The target is a nucleotidyltransferase substrate binding protein from Gammaproteobacteria.

Target sequence: MLYLNVEHLRRCMQTLDSSLTFYRKAEPDSIDQEVFRNAIIKSYELTQETAFKLLKKALKAYGHGGKKLESIPIKTFCAWLLIMT

Starting binder sequence: MRWRRRWRSRRARRLERLERAAQEFKAVAEAILEALVEGPSSEEEFLAQFRRRVARARRRFLSD

Backbone model:
């Protein structure tokens, strides 16, 4: 039975959303804007790592070994679909 | 000076790309979360749902 704790992923996504909101409100070229820009980058990385770890755990629970996950890097796949445009 | 205007325009485009990339990933992370929460009983169904949700999220941003 697949039973994964997704609450950390939820918190990471909430942090990312807040960082985006504060970034948009910050005065252009201010120190605050730079702080929130860095927060976006960091929370983005944390969200990505957390989601990837959960996907690995889910596939492992379904009976997959790590080999199939390693042959198709989920981070690279997600990044290709979304971010490296 | 023209370079200041051009530099600010280039910076604005870079900042817009960062914001867009973060929003697009947020949408994919939501799709991943929803697939994980639903937790289908078989791997094949999980992967199909995961791929479908990710593709749906991706199309949303391509059409914008």
């Amino acid at each position: 039975m697949l039973y994964l704790n997704v609450e950390h992923l939820r918190r990471c996504m909430q942090t990312l959303d807040s960082s985006l909101t504060f970034y948009r409100k910050a005065e252009p070229d201010s120190i605050d804007q730079e702080v929130f820009r860095n927060a976006i980058i960091k929370s983005y990385e944390l969200t990505q790592e957390t989601a990837f770890k959960l996907l690995k755990k889910a596939l492992k629970a379904y009976g997959h070994g790590g080999k199939k996950l390693e042959s198709i890097p989920i981070k690279t796949f997600c990044a290709w679909l979304l971010i490296m445009t | 000076m023209r370079w200041r205007r051009r530099w600010r325009s280039r910076r604005a485009r870079r900042l817009e790309r960062l914001e867009r990339a973060a929003q697009e990933f947020k949408a994919v992370a939501e799709a991943i979360l929803e697939a994980l929460v639903e937790g289908p009983s078989s791997e094949e169904e999980f992967l199909a749902q995961f791929r479908r949700r990710v593709a749906r999220a991706r199309r949303r941003f391509l059409s914008d």

All structures here, and all gains, losses and ties in binding, are computed rather than measured.

The first variant changes binder Gln23 to Leu, at a helix 2 position that only grazes target Leu20 and Arg24. Predicted binding is essentially unchanged, so the starting design remains the incumbent, the design to beat. The leucine settles against target Leu20 while binder Ala22 loses that contact, which suggests an even trade.

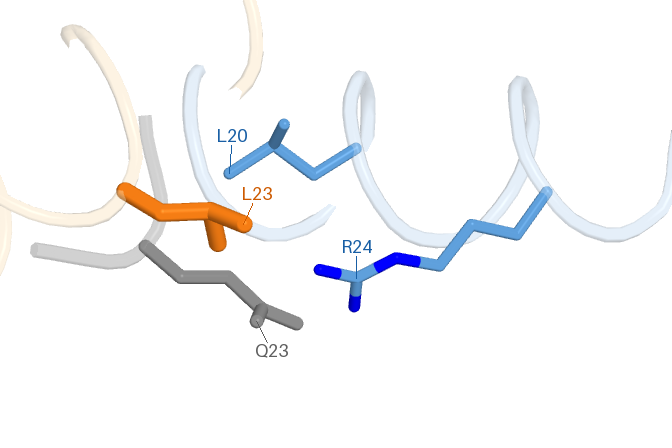
Binder Gln23 to Leu beside target Leu20 and Arg24, with the old side chain gray, the new one orange and target residues blue. In every panel, a dashed line is a polar contact in that particular model; a bond that most other predictions lack is treated as absent in the text.

On the same helix, binder Lys26 forms a salt bridge with target Asp17. Lys26 to Leu is predicted to improve binding greatly, and this variant becomes the incumbent. Leucine gives up the bridge but lies against target Met13, Leu16 and Asp17, while binder Gln23 gains a hydrogen bond to target Arg24. Covering this largely nonpolar patch is probably worth more than an ion pair competing with water.

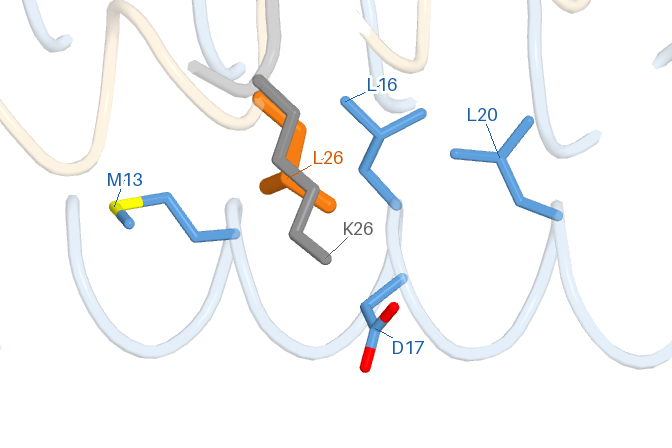
Binder Lys26 to Leu, with target Met13, Leu16, Asp17 and Leu20.

Ala22 to Gln enlarges a helix 2 residue resting on target Leu20 and Tyr44. The variant is predicted to bind far more weakly. No reliable bound arrangement emerges; a long polar side chain plausibly cannot fit where a methyl group sat.

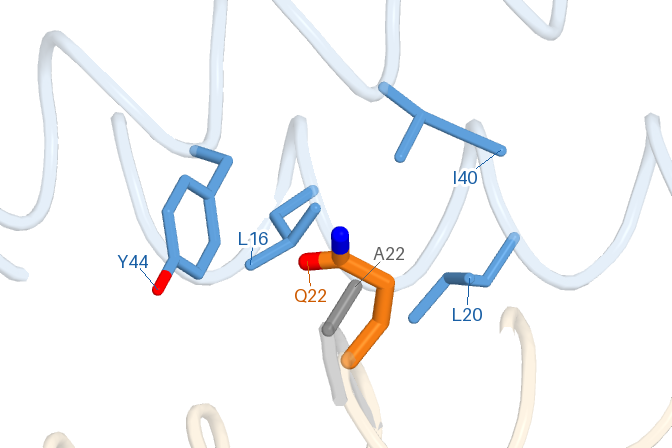
Binder Ala22 to Gln, with target Leu16, Leu20, Ile40 and Tyr44.

One turn earlier, binder Leu18 touches target Ile41. Leu18 to Phe leaves predicted binding about the same and is not kept. The ring also reaches target Arg37 and Ile40, so wider contact alone need not help.

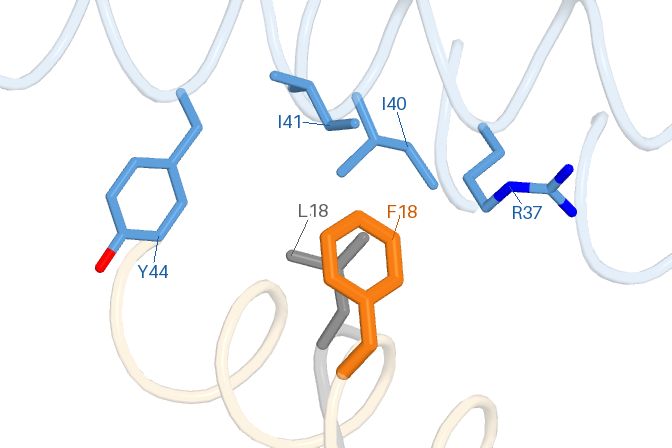
Binder Leu18 to Phe, with target Arg37, Ile40 and Ile41.

Glu30 to Ala shortens a helix 2 side chain lying against target Met13. The predicted effect is neutral, and the incumbent stands. Alanine scarcely reaches that methionine, suggesting the glutamate's contact contributes little.

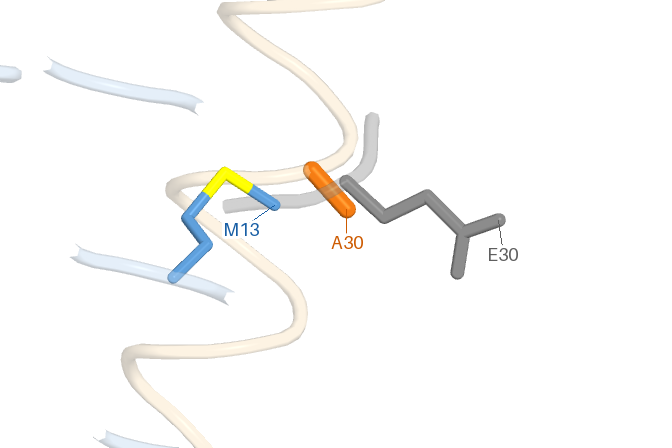
Binder Glu30 to Ala, with target Met13.

Leu26 to Met alters the binder residue covering target Met13, Leu16 and Asp17. This replacement is predicted to impair binding. Methionine keeps the same neighbors, though the hydrogen bond from binder Gln23 to target Arg24 disappears. Its flexible, unbranched chain may fit less snugly than leucine.

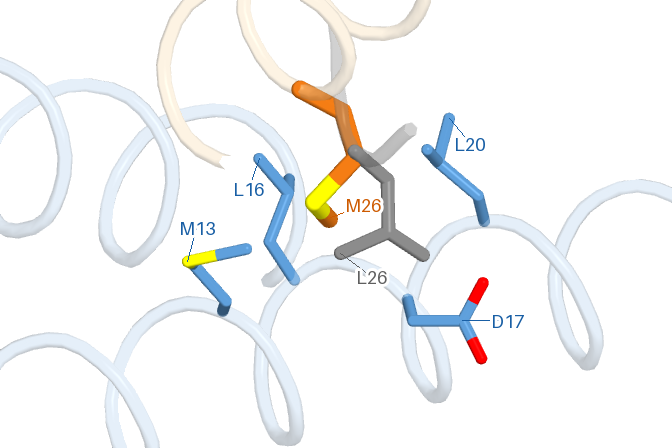
Binder Leu26 to Met, with target Met13, Leu16 and Asp17.

In a binder loop, Ser42 just brushes target Tyr62. With Ser42 to Val, the design is predicted to bind much more weakly and cannot be placed dependably on the target. So faint a contact does not explain this, but the loop may need a small polar residue to hold its shape.

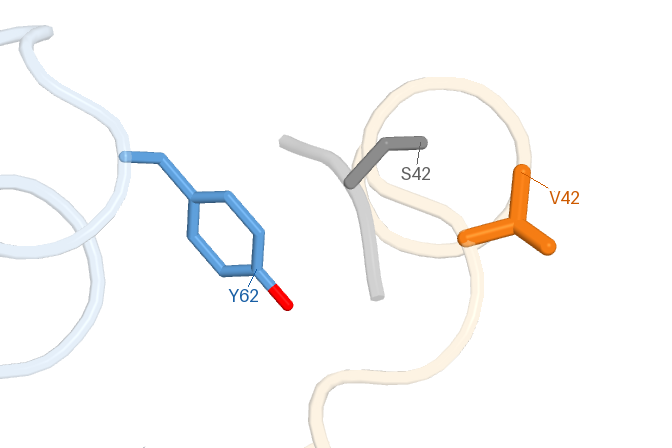
Binder Ser42 to Val, with target Tyr62.

The next variant combines Leu36 to Val and Val37 to Trp in helix 2, Pro40 to Phe in the loop, and Arg58 to Asn in helix 3. Beforehand, the leucine contacts target Val6 and Leu54, the valine skims Val6 and Arg10, the proline's backbone hydrogen-bonds to target Tyr62, and the arginine has no lasting partner. Together they are predicted to impair binding severely. Binder Val36 meets target Leu4 and Leu54, Trp37 meets target Val6, and Phe40 lies on target Ala58, Leu59 and Tyr62 without the hydrogen bond. Binder Glu43 and Phe46 both lose that tyrosine, so a disturbed loop may be responsible, though no replacement is isolated.

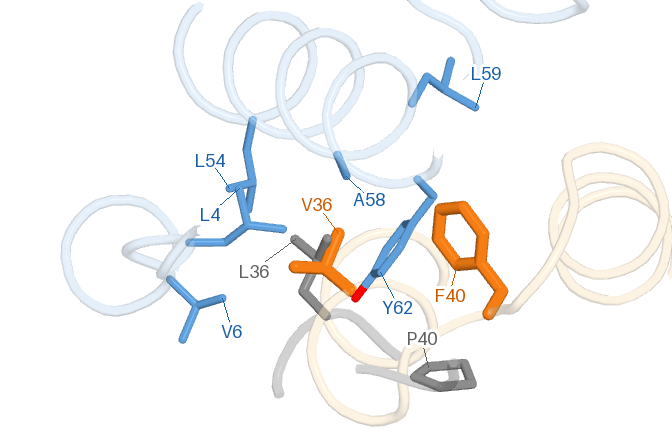
Binder Leu36 to Val and Pro40 to Phe, with target Leu4, Val6, Leu54, Ala58, Leu59 and Tyr62.

Arg11 to Lys, Leu26 to Phe, Glu43 to Lys and Leu47 to Tyr come together. Binder loop residue Arg11 sits near the like charge of target Arg37, and Leu26 covers its patch. In helix 3, Glu43 touches target Leu59 and Tyr62 and hydrogen-bonds to His64, while Leu47 touches target Met84. The variant is predicted to bind more weakly. Lys11 retains the charge conflict and Phe26 the same neighbors. Lys43 loses target Leu59 and the His64 bond, both of which Tyr47 picks up. The charge reversal or the bulkier ring at 26 could be costly, but the effects cannot be separated.

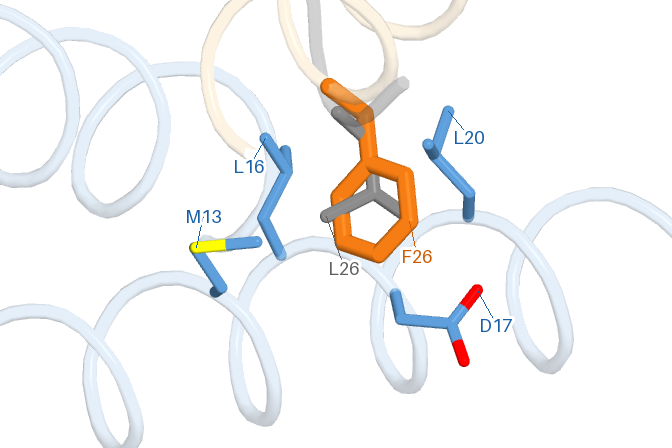
Binder Leu26 to Phe, with target Met13, Leu16 and Asp17.

Binder Leu33, in helix 2, nestles among target Val6, Leu9, Arg10 and Met13. Leu33 to Met makes no appreciable difference to predicted binding and is not adopted. Methionine keeps all these partners, so this site seems less particular about shape than position 26.

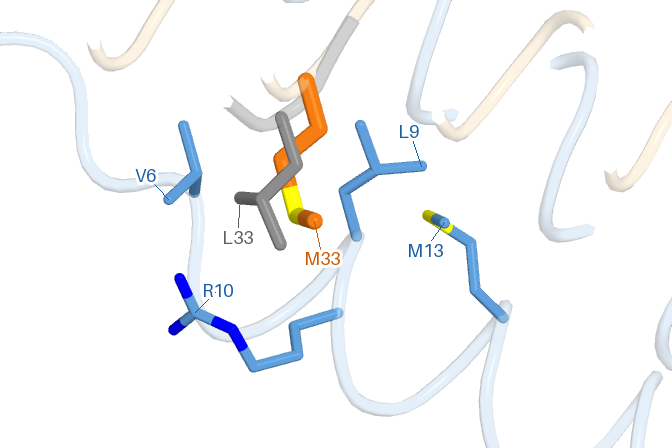
Binder Leu33 to Met, with target Val6, Leu9, Arg10 and Met13.

Another variant carries Leu26 to Asn, Leu33 to Ile, Ser42 to Tyr and Glu43 to Ala. The two leucines flank target Met13, the serine grazes target Tyr62, and the glutamate bonds to target His64. The set is predicted to impair binding sharply, leaving no trustworthy complex to inspect. Polarity at 26 and bulk at 42 are reasonable suspects, given the earlier single replacements.

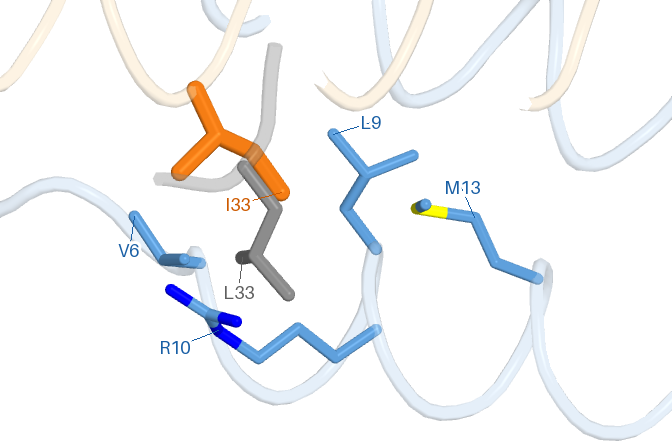
Binder Leu33 to Ile, with target Val6, Leu9, Arg10 and Met13.

Arg11 to Tyr, Ala22 to Ser, Phe25 to His and Phe46 to Leu follow. The arginine neighbors target Arg37, and the alanine touches target Leu20 and Tyr44. Phe25 in helix 2 rests on target Tyr44, Thr47 and Gln48, and Phe46 in helix 3 on target Leu55 and Tyr62. This design is predicted to bind far more weakly. Tyr11 hardly meets the target, Ser22 loses target Tyr44, and Leu46 exchanges target Leu55 for Ala58 and Leu59. His25 keeps its partners and adds a hydrogen bond to the target's Gln48 backbone. Burying polar groups at 22 and 25 may cost more than that bond returns.

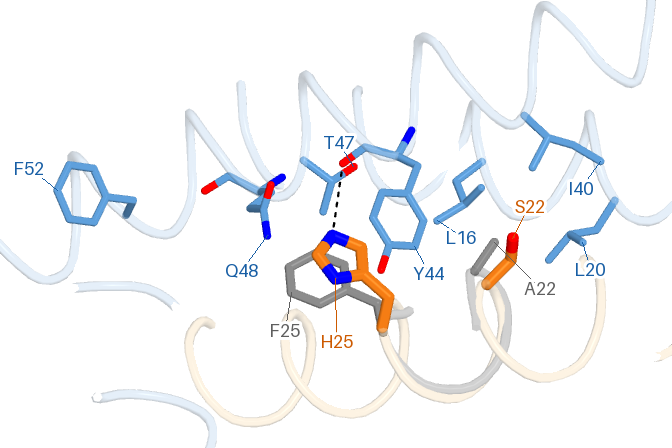
Binder Phe25 to His and Ala22 to Ser, with target Leu20, Tyr44, Thr47 and Gln48.

Leu26 to Ala trims the binder side chain over target Met13, Leu16 and Asp17. The replacement is predicted to impair binding. Alanine only skims the first two, and binder Gln23 loses its bond to target Arg24. Leucine's advantage therefore seems to come at least partly from filling the patch.

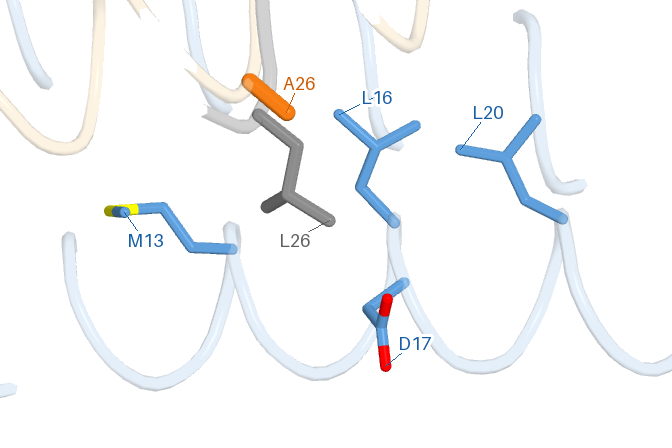
Binder Leu26 to Ala, with target Met13, Leu16 and Asp17.

Next come Gln23 to Tyr, Phe25 to Met, Leu33 to Ala and Val54 to Ala. The glutamine contacts target Leu20 and Arg24, the phenylalanine target Tyr44, Thr47 and Gln48, the leucine target Val6, Leu9, Arg10 and Met13, and the helix 3 valine target Thr85. The variant is predicted to bind more tightly, and all four replacements join Leu26 in the incumbent. Binder Tyr23 keeps only target Leu20, Met25 keeps the ring's partners, Ala33 keeps only target Val6, and Ala54 has no stable contact. Elsewhere, binder Glu19, Ala29 and Leu36 gain target Leu20, Leu9 and Leu4, respectively. Helix 2 may have settled differently, but the contacts neither clearly explain the gain nor single out its source.

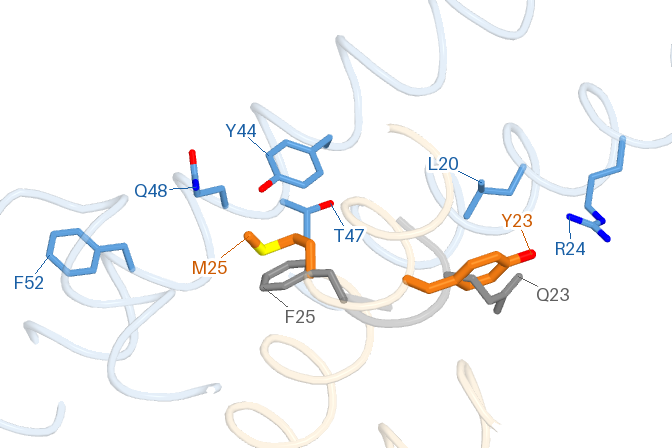
Binder Phe25 to Met and Gln23 to Tyr, with target Leu20, Arg24, Tyr44, Thr47 and Gln48.

Binder Phe50, in helix 3, makes no persistent contact with the target. Phe50 to Leu is predicted to improve binding, giving a new incumbent. The leucine only brushes target Leu55, Phe77 and Leu81, but binder Glu24 now reaches target Leu82, and binder Val28 reaches target Cys78 and Leu81. The benefit may be indirect, with a smaller side chain letting neighboring surfaces close together.

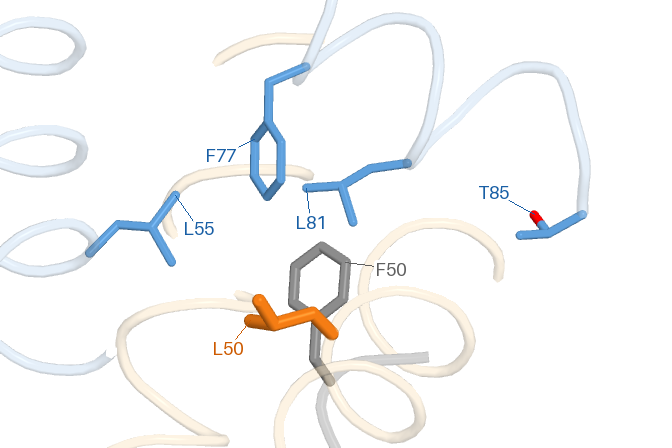
Binder Phe50 to Leu, with target Leu55, Phe77 and Leu81.

Glu30 to Leu, Glu34 to Tyr, Ser42 to Arg and Glu43 to Ser are then combined. In helix 2, Glu30 touches target Met13 and Glu34 grazes target Arg10; Ser42 and Glu43 adjoin target Tyr62, with Glu43 also bonding to His64. The result is predicted to bind much more weakly, and its placement is uncertain. As with the other replacements of Ser42, a distorted loop is possible, although the companion changes may contribute.

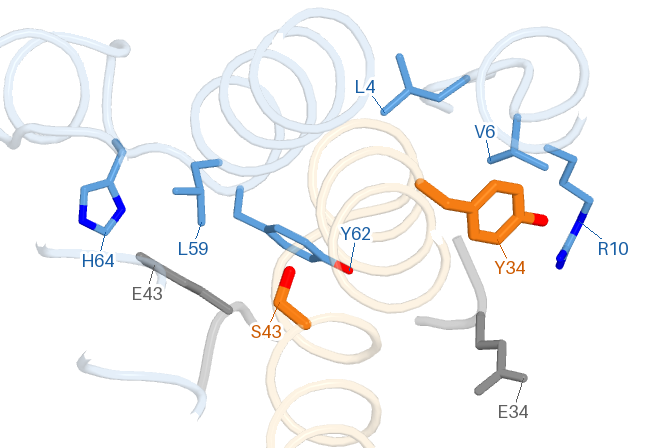
Binder Glu43 to Ser and Glu34 to Tyr, laid onto the earlier design's pose, with target Arg10, Tyr62 and His64.

A further variant joins Tyr23 to Phe, Glu34 to Asp, Glu43 to Asn and Phe46 to Tyr. On the target, the tyrosine touches Leu20, the first glutamate grazes Arg10, the second holds Tyr62 and His64, and the phenylalanine covers Leu55, Ala58, Leu59 and Tyr62. These replacements are predicted to impair binding greatly. Binder Phe23 keeps its contact and Asp34 gains a salt bridge to target Arg10. However, Asn43 loses target Tyr62 and the His64 hydrogen bond, Tyr46 loses target Leu55 and Ala58, and binder Pro40 loses its backbone bond. Loosening this region probably outweighs the new ion pair.

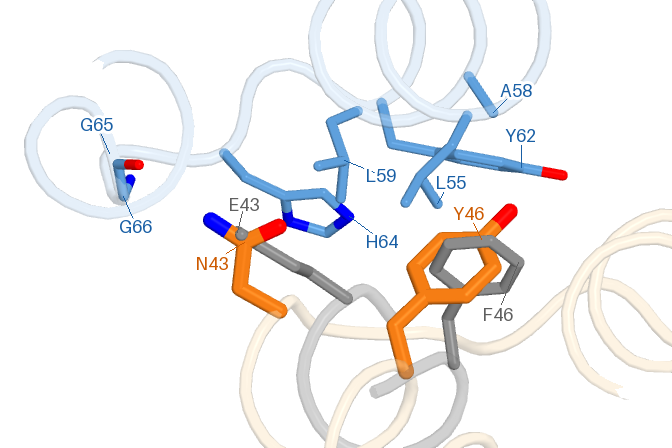
Binder Glu43 to Asn and Phe46 to Tyr, with target Leu55, Ala58, Leu59, Tyr62 and His64.

The best design overall carries Gln23 to Tyr, Phe25 to Met, Lys26 to Leu, Leu33 to Ala, Phe50 to Leu and Val54 to Ala. It is predicted to bind far more tightly than the starting binder, through a confidently modeled interface.

Final binder sequence: MRWRRRWRSRRARRLERLERAAYEMLAVAEAIAEALVEGPSSEEEFLAQLRRRAARARRRFLSD

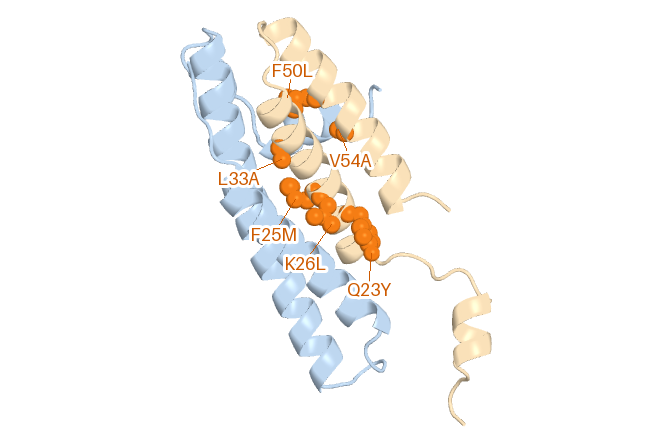
The whole final complex, with the target pale blue, the binder pale orange and side chains that differ from the start as orange spheres.

The predictions favor a binder whose helix 2 presents a closely fitted nonpolar face. The clearest preference is leucine at 26, over target Met13 and Leu16, where lysine, methionine and alanine all fare worse. Position 22 favors a small alanine, 18 accepts leucine or phenylalanine, and 25 appears to suit methionine or phenylalanine. Binder Val28, Ala29, Ile32 and Leu36 extend this face, while 23, 30 and 33 tolerate some variation. In helix 3, leucine is favored over phenylalanine at 50.

Around target Tyr62 and His64, the predictions favor keeping binder Pro40, Ser42, a hydrogen-bonding Glu43 and a nonpolar Phe46, although only Ser42 is tested alone. They argue against enlarging 22 or 42, placing polar groups in the middle of the nonpolar face, and giving up close packing for an extra salt bridge or hydrogen bond.